How does a small protein grip a helical surface crowded with acidic side chains? The site on this target, a DUF892 family protein from an Actinomycetes bacterium, mixes glutamates and aspartates with isoleucines and alanines. Covering the nonpolar patches means approaching carboxylates that are costly to strip of water.

The target sequence is: MAVPGKTIESPRELFFNKLGAALTMEETILELLEKLQEEAHDPALRRNLKQHHRETQGHVENLNQVFTALGRKPEEQPCPAIEGLKKEGDQLLGRVGESLVDSAILDGVIETEHYEIAVYDALIIKAERMGDDDVIALLNENIEEEEATLKKAIAAAEQFAKTTVRQTA

The starting design, a 77-residue minibinder that meets the site with helices 2 and 4, is: MSEADYERLGRVLSAEDLRTALAAARRGSGSPAAERFRRTLRRHGVDIPPDSTSSDELYRAYIRLSSLRRRIRRRRL

Structure prediction before any mutation:
Amino acid sequence: MAVPGKTIESPRELFFNKLGAALTMEETILELLEKLQEEAHDPALRRNLKQHHRETQGHVENLNQVFTALGRKPEEQPCPAIEGLKKEGDQLLGRVGESLVDSAILDGVIETEHYEIAVYDALIIKAERMGDDDVIALLNENIEEEEATLKKAIAAAEQFAKTTVRQTA
Amino acid sequence: MSEADYERLGRVLSAEDLRTALAAARRGSGSPAAERFRRTLRRHGVDIPPDSTSSDELYRAYIRLSSLRRRIRRRRL
Repeated sequence: MAVPGKTIESPRELFFNKLGAALTMEETILELLEKLQEEAHDPALRRNLKQHHRETQGHVENLNQVFTALGRKPEEQPCPAIEGLKKEGDQLLGRVGESLVDSAILDGVIETEHYEIAVYDALIIKAERMGDDDVIALLNENIEEEEATLKKAIAAAEQFAKTTVRQTA
Repeated sequence: MSEADYERLGRVLSAEDLRTALAAARRGSGSPAAERFRRTLRRHGVDIPPDSTSSDELYRAYIRLSSLRRRIRRRRL
């Protein structure tokens, strides 16, 4: 359950609130990736999900380092958006047949990666105004990995869409 | 690197290229990551000799390239 927050009155407080929400986001994605690795059928998809789980552990470490680089203790904040994406993905997976599981997983990956990229874009805009290159580099590493993952997920989804059409035609 | 070099690279470098640039800055100019990054730059007409770029210079280039690439991508949205 989310703890009610104080009114946010400064750009610095807003940054730390959003940073904490990003931390919760990444922790939730770790749990999701663990589940998806078990549900995916395609071996290449399973390998990519496992690789991205490792990358996401690194994202959590980088977010913690951003906190400490700015003299703050890491503090999670609620991220209702990621909970909604996870819930939607879970519901869809419960409704698809086995031949569509991997496609449904990839849809969820594409959706979550777009959300993550948007979160990091907003954080980096704020970090650029702060002028702290080390903070910027940590956030850049995270967004660059998310962009690479999105590209791979889209390519995989395109491939599955071709195969699925042939099977059902 | 010139202003024109940065603008050109910001339009063509991928997220993976930037990951390599960051690794180059962290690991130093003699590292395999730095060699890969220099090869990428040469493909786009930018030649940086290996013994003329410090880790600090690579780091500053990385920061500038990543910011420029992000701004270019935002305009395309």

All structures and changes in binding described here are computed predictions, unconfirmed by measurement. Each step makes substitutions in the baseline, meaning the best design so far, and is compared with it.

## Step 1: G10A and R19M

Q: What happens when the binder takes G10A in helix 1 and R19M in helix 2?

A: The design ranks better and becomes the baseline. Binder Arg19 lies against target Glu144 and Glu145, forming a salt bridge with the latter. Met19 gives up the bridge but keeps the packing, and binder Glu16 gains contact with target Ala148. Position 10 has no lasting target contact before or after, although alanine generally favors a helix more than glycine does. Either substitution could account for the gain.

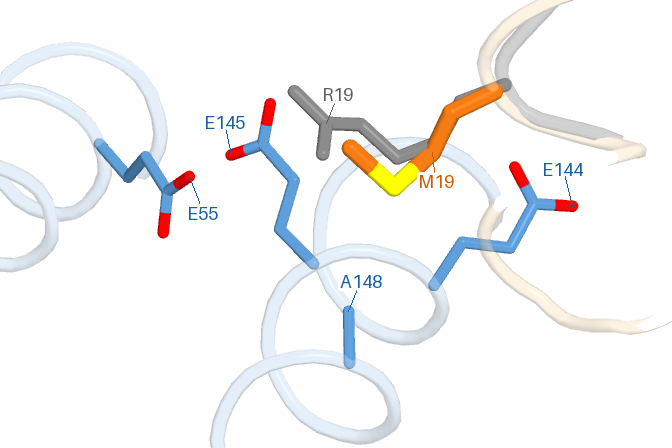
R19M is shown with the old side chain in gray, the new one in orange, and target Glu55, Glu144, Glu145 and Ala148 in blue. These views use one predicted model apiece and draw its polar contacts as dashes; a bond that most other predictions lack is treated as absent in the text.

## Step 2: S66A and S67L

Q: How do the neighboring helix 4 substitutions S66A and S67L fare?

A: They rank far worse and are dropped. In the baseline, binder Ser66 hydrogen-bonds to target Asn140, while Ser67 only grazes target Glu128. Alanine cannot make that bond and leucine adds bulk, but the variant has no reliable placement on the target to show which matters.

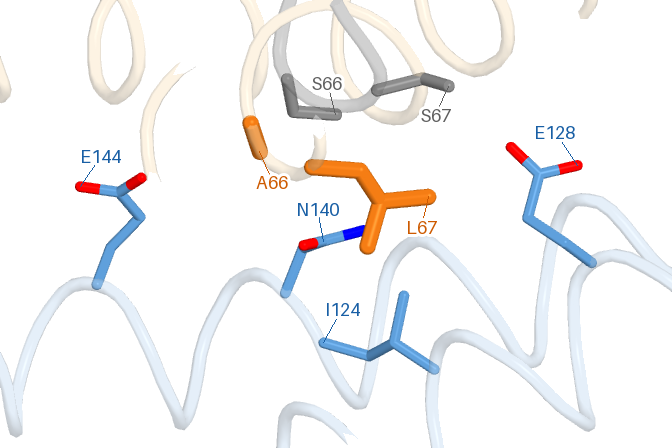
S66A and S67L appear with target Ile124, Glu128, Asn140 and Glu144.

## Step 3: M19H, Y62L, R70Q and R74E

Q: What comes of combining M19H in helix 2 with Y62L, R70Q and R74E in helix 4?

A: The result is a far poorer predicted binder with no trustworthy bound structure, so the baseline stays. There, binder Met19 rests on target Glu144 and Glu145, Arg70 on target Ile124, and Arg74 on target Ile125. Binder Tyr62 covers target Ala137 and Glu144 and hydrogen-bonds to the latter. Losing that hydroxyl and bringing a negative charge to an acidic surface are plausible costs, but neither is isolated.

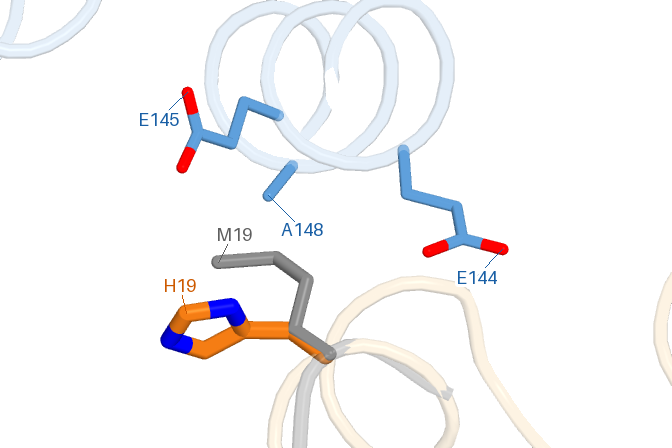
M19H is overlaid on the baseline pose beside target Glu144, Glu145 and Ala148.

## Step 4: S67L

Q: What does S67L do alone?

A: It is predicted to impair binding severely and is not kept. Binder Ser67 makes only glancing contact with target Glu128, yet with leucine the complex can no longer be modelled with confidence. That faint contact does not explain so large a loss.

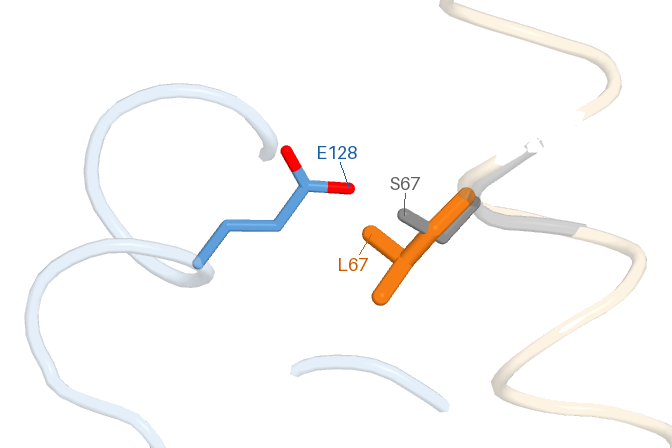
S67L is superimposed on the baseline pose next to target Glu128.

## Step 5: R70W

Q: How does the design respond to R70W in helix 4?

A: It is far inferior by the score, and the baseline holds. Binder Arg70 leans on target Ile124, whereas the tryptophan variant finds no convincing position. A rigid indole may fit poorly where a flexible, positive side chain can lie among isoleucines and carboxylates.

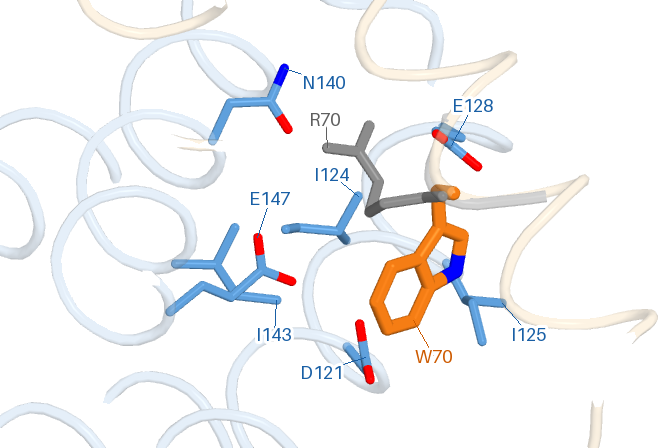
R70W is laid onto the baseline pose among target Asp121, Ile124, Ile125, Glu128, Asn140, Ile143 and Glu147.

## Step 6: M1L and S67L

Q: What follows when M1L, at the binder's amino terminus, accompanies S67L?

A: The pair is predicted to be very harmful and is discarded. Binder Met1 sits in a loop with no stable target contact, and Ser67 just brushes target Glu128. The variant's binding mode is uncertain, as with S67L alone, so M1L offers no evident compensation.

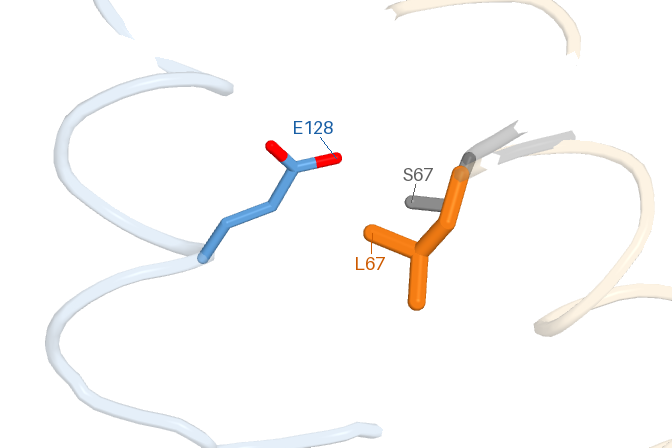
S67L from this variant is placed on the baseline pose with target Glu128.

## Step 7: A61L and S66A

Q: Where does a design with A61L and S66A, both in helix 4, rank?

A: It ranks far worse, leaving the baseline unchanged. Binder Ala61 has no persistent target contact, while Ser66 hydrogen-bonds to target Asn140. That bond may matter in this sequence, but with paired substitutions and no dependable model of the complex, the cause stays open.

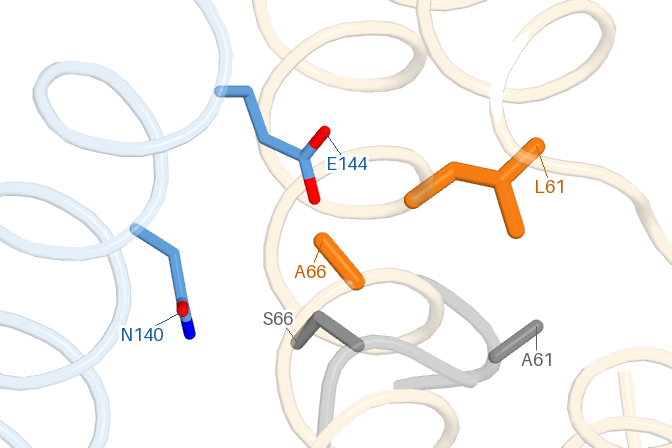
S66A and A61L are drawn with target Asn140 and Glu144.

## Step 8: Y59W

Q: What is the effect of exchanging aromatic rings in helix 4 with Y59W?

A: The variant is a much poorer predicted binder and is set aside. Binder Tyr59 hydrogen-bonds to target Asp134 and sits against Ala137, while the tryptophan design cannot be placed reliably. The position probably depends on tyrosine's shape and hydroxyl, which a larger ring does not reproduce.

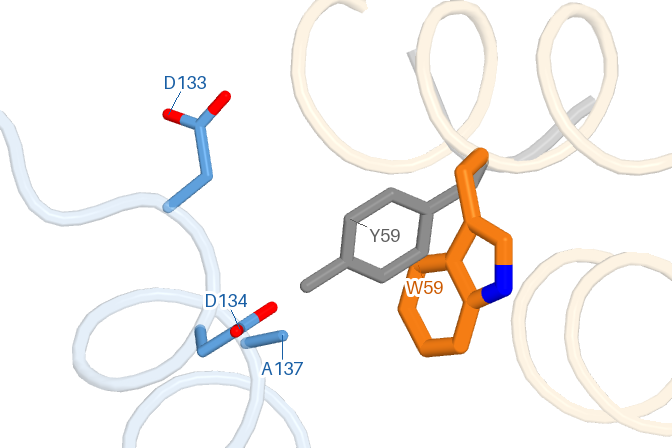
Y59W is overlaid on the baseline pose near target Asp133, Asp134 and Ala137.

## Step 9: R27S, E57D, S67L and R75E

Q: What results from R27S in helix 2 together with E57D, S67L and R75E in helix 4?

A: The combination is superior by the score, and all four substitutions enter the baseline. Where binder Ser67 hardly reaches target Glu128, Leu67 nestles against both Glu128 and Ile136. Binder Ser66 also gains packing against target Asn140. Positions 27, 57 and 75 have no regular target contact in either design.

Leucine suits a nonpolar partner such as target Ile136, yet S67L alone is predicted to be very harmful. Its companions presumably let the binder accommodate it, perhaps by altering charge balance or helix arrangement. The contacts do not reveal how.

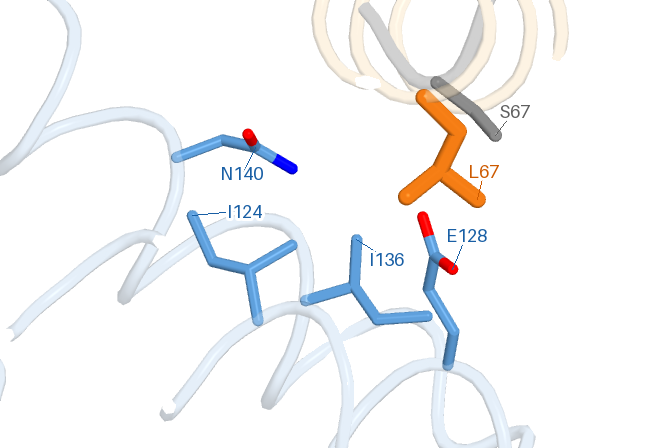
S67L is shown with target Ile124, Glu128, Ile136 and Asn140.

## Step 10: R26Y and Y62I

Q: How do R26Y in helix 2 and Y62I in helix 4 affect the design?

A: They are predicted to impair binding greatly, and neither is retained. Binder Arg26 forms a salt bridge with target Glu141, which tyrosine cannot replace. Isoleucine lacks the ring that binder Tyr62 lays over target Ala137 and Glu144, and the hydroxyl that bonds to Glu144. No clear bound arrangement emerges, and either loss could be responsible.

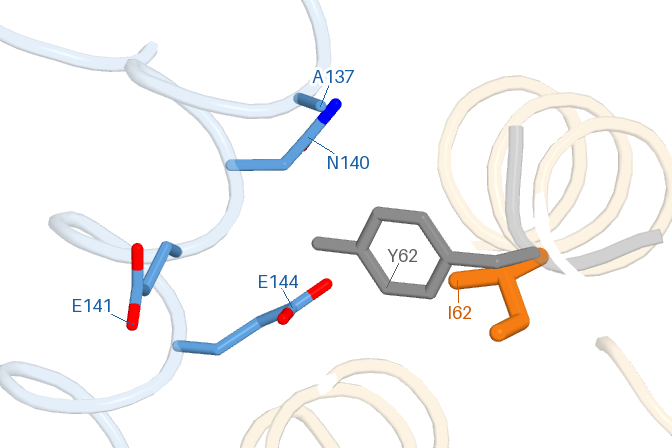
Y62I is superimposed on the baseline pose with target Ala137, Asn140, Glu141 and Glu144.

## Step 11: L18R

Q: What does L18R, which adds a positive charge to helix 2, do to the ranking?

A: The design ranks far worse, so Leu18 stays. Binder Arg18 trades leucine's packing against target Glu144 for a salt bridge with it. Elsewhere, binder Ala15 loses target Glu144, Glu16 loses target Ala148, and Met19 shifts from target Glu145 to Glu141. Binder Tyr62 gains a hydrogen bond to target Asn140. The arginine appears to unseat helix 2, at a cost the new polar contacts do not repay.

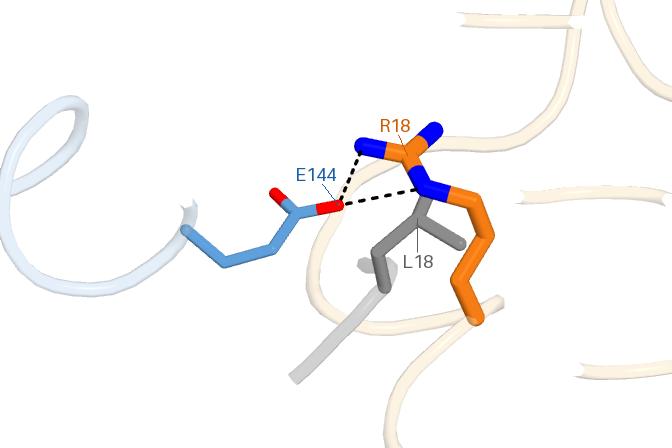
L18R appears beside target Glu144.

## Step 12: I63L

Q: How does I63L, a swap of isomers in helix 4, compare with the baseline?

A: It is inferior by the score and is not adopted. Binder Ile63 touches target Asp133 and Ala137, while Leu63 keeps Asp133 but meets Ile136 instead of Ala137. Isoleucine branches closer to the backbone, which may fill the space over the small alanine more snugly.

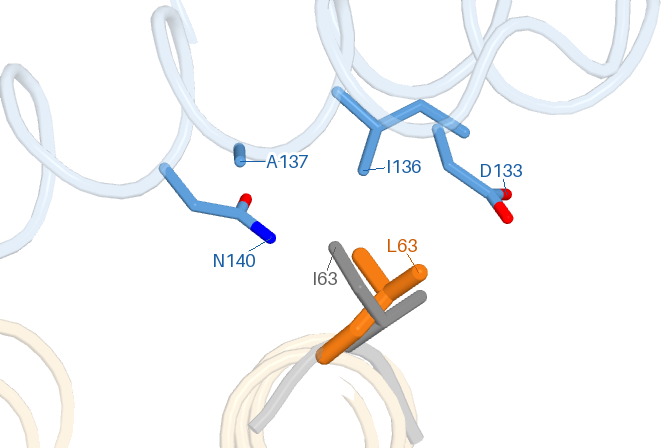
I63L is drawn with target Asp133, Ile136, Ala137 and Asn140.

## Step 13: A15R

Q: What is predicted for A15R in helix 2?

A: It is predicted to be strongly harmful, and the baseline stands. Binder Ala15 tucks against target Glu144, whereas the arginine variant has no credible docked position. Despite the attractive charge, there is probably too little room for a long side chain.

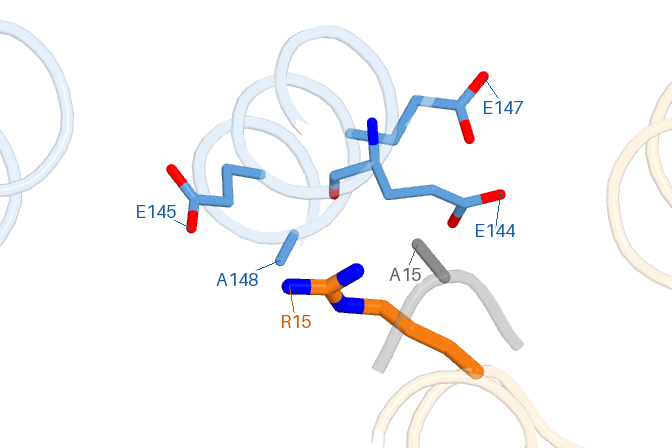
A15R is shown with target Glu144, Glu145, Glu147 and Ala148.

## Step 14: S66A

Q: What does S66A do by itself in the current baseline?

A: It is predicted to improve binding and is carried forward. Binder Ala66 loses serine's hydrogen bond to target Asn140 but still packs against that residue. Alanine's helix preference and easier burial may outweigh the bond. Steps 2 and 7 include S66A and rank far worse, but they use an earlier baseline and additional substitutions, so its value seems to depend on the surrounding sequence.

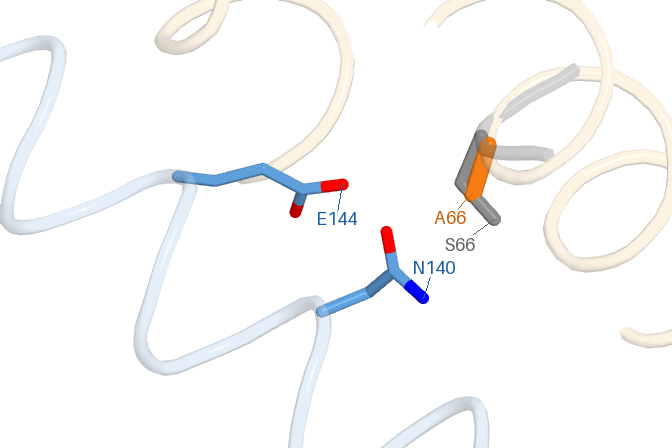
S66A appears with target Asn140 and Glu144.

## Step 15: A61L and R73A

Q: How does the helix 4 pair A61L and R73A fare?

A: It is predicted to be harmless, ranking about the same, and the baseline is kept. Binder position 61 has no consistent target contact with either side chain. Ala73 gives up the salt bridge from Arg73 to target Glu147, which may be dispensable because binder Arg69 pairs with the same glutamate.

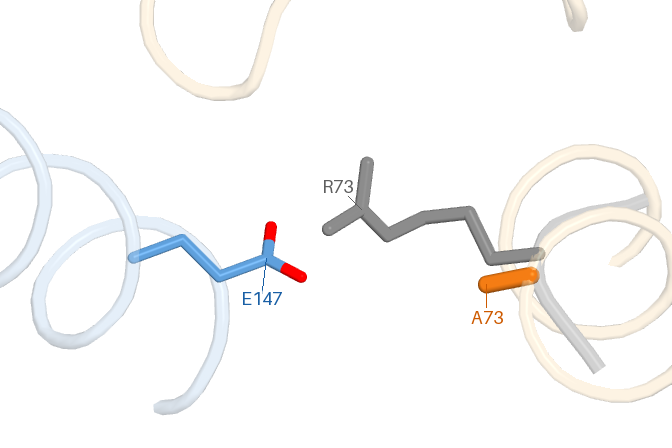
R73A is drawn beside target Glu147.

## The resulting design

The best design comes from step 14 and ranks far better than the start, with a confidently predicted interface. It carries G10A, R19M, R27S, E57D, S66A, S67L and R75E.

Its sequence is: MSEADYERLARVLSAEDLMTALAAARSGSGSPAAERFRRTLRRHGVDIPPDSTSSDDLYRAYIRLALLRRRIRRERL

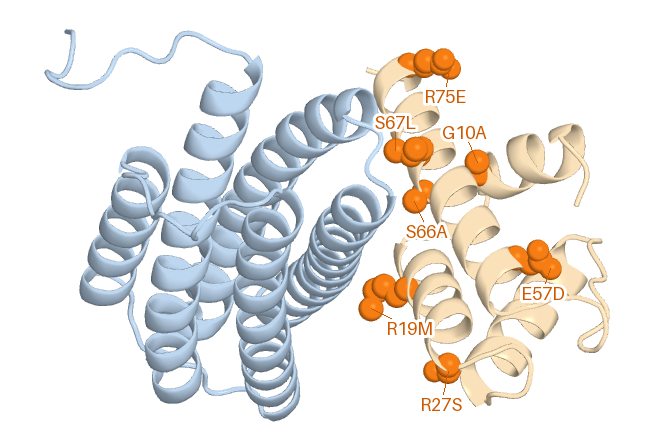
The whole final complex is shown with the target in pale blue, the binder in pale orange, and side chains that differ from the start as orange spheres.

## What the target wants

On binder helix 2, the predictions favor close nonpolar packing along the target's glutamates: small Ala15 and aliphatic Leu18 against Glu144, with Met19 across Glu144 and Glu145. Binder Leu22 packs against target Glu141, and Arg26 supplies its countercharge.

On helix 4, they favor tyrosines at 59 and 62, which cover target Ala137 and hydrogen-bond to Asp134 and Glu144 respectively, although Tyr62 is replaced only in combinations. They also prefer isoleucine at 63, alanine at 66 against target Asn140, and leucine at 67 against target Glu128 and Ile136. The last two are favored only in designs carrying R27S, E57D and R75E.

Arginines complete the modelled interface. Binder Arg69 pairs with target Glu147, Arg70 with target Asp121 and Glu147, and Arg74 with target Glu128, while Arg73 appears optional.

The predictions argue against tryptophan at 59 or 70 and arginine at 15 or 18. Even on this acidic surface, they favor positive charge only where it leaves the close packing intact.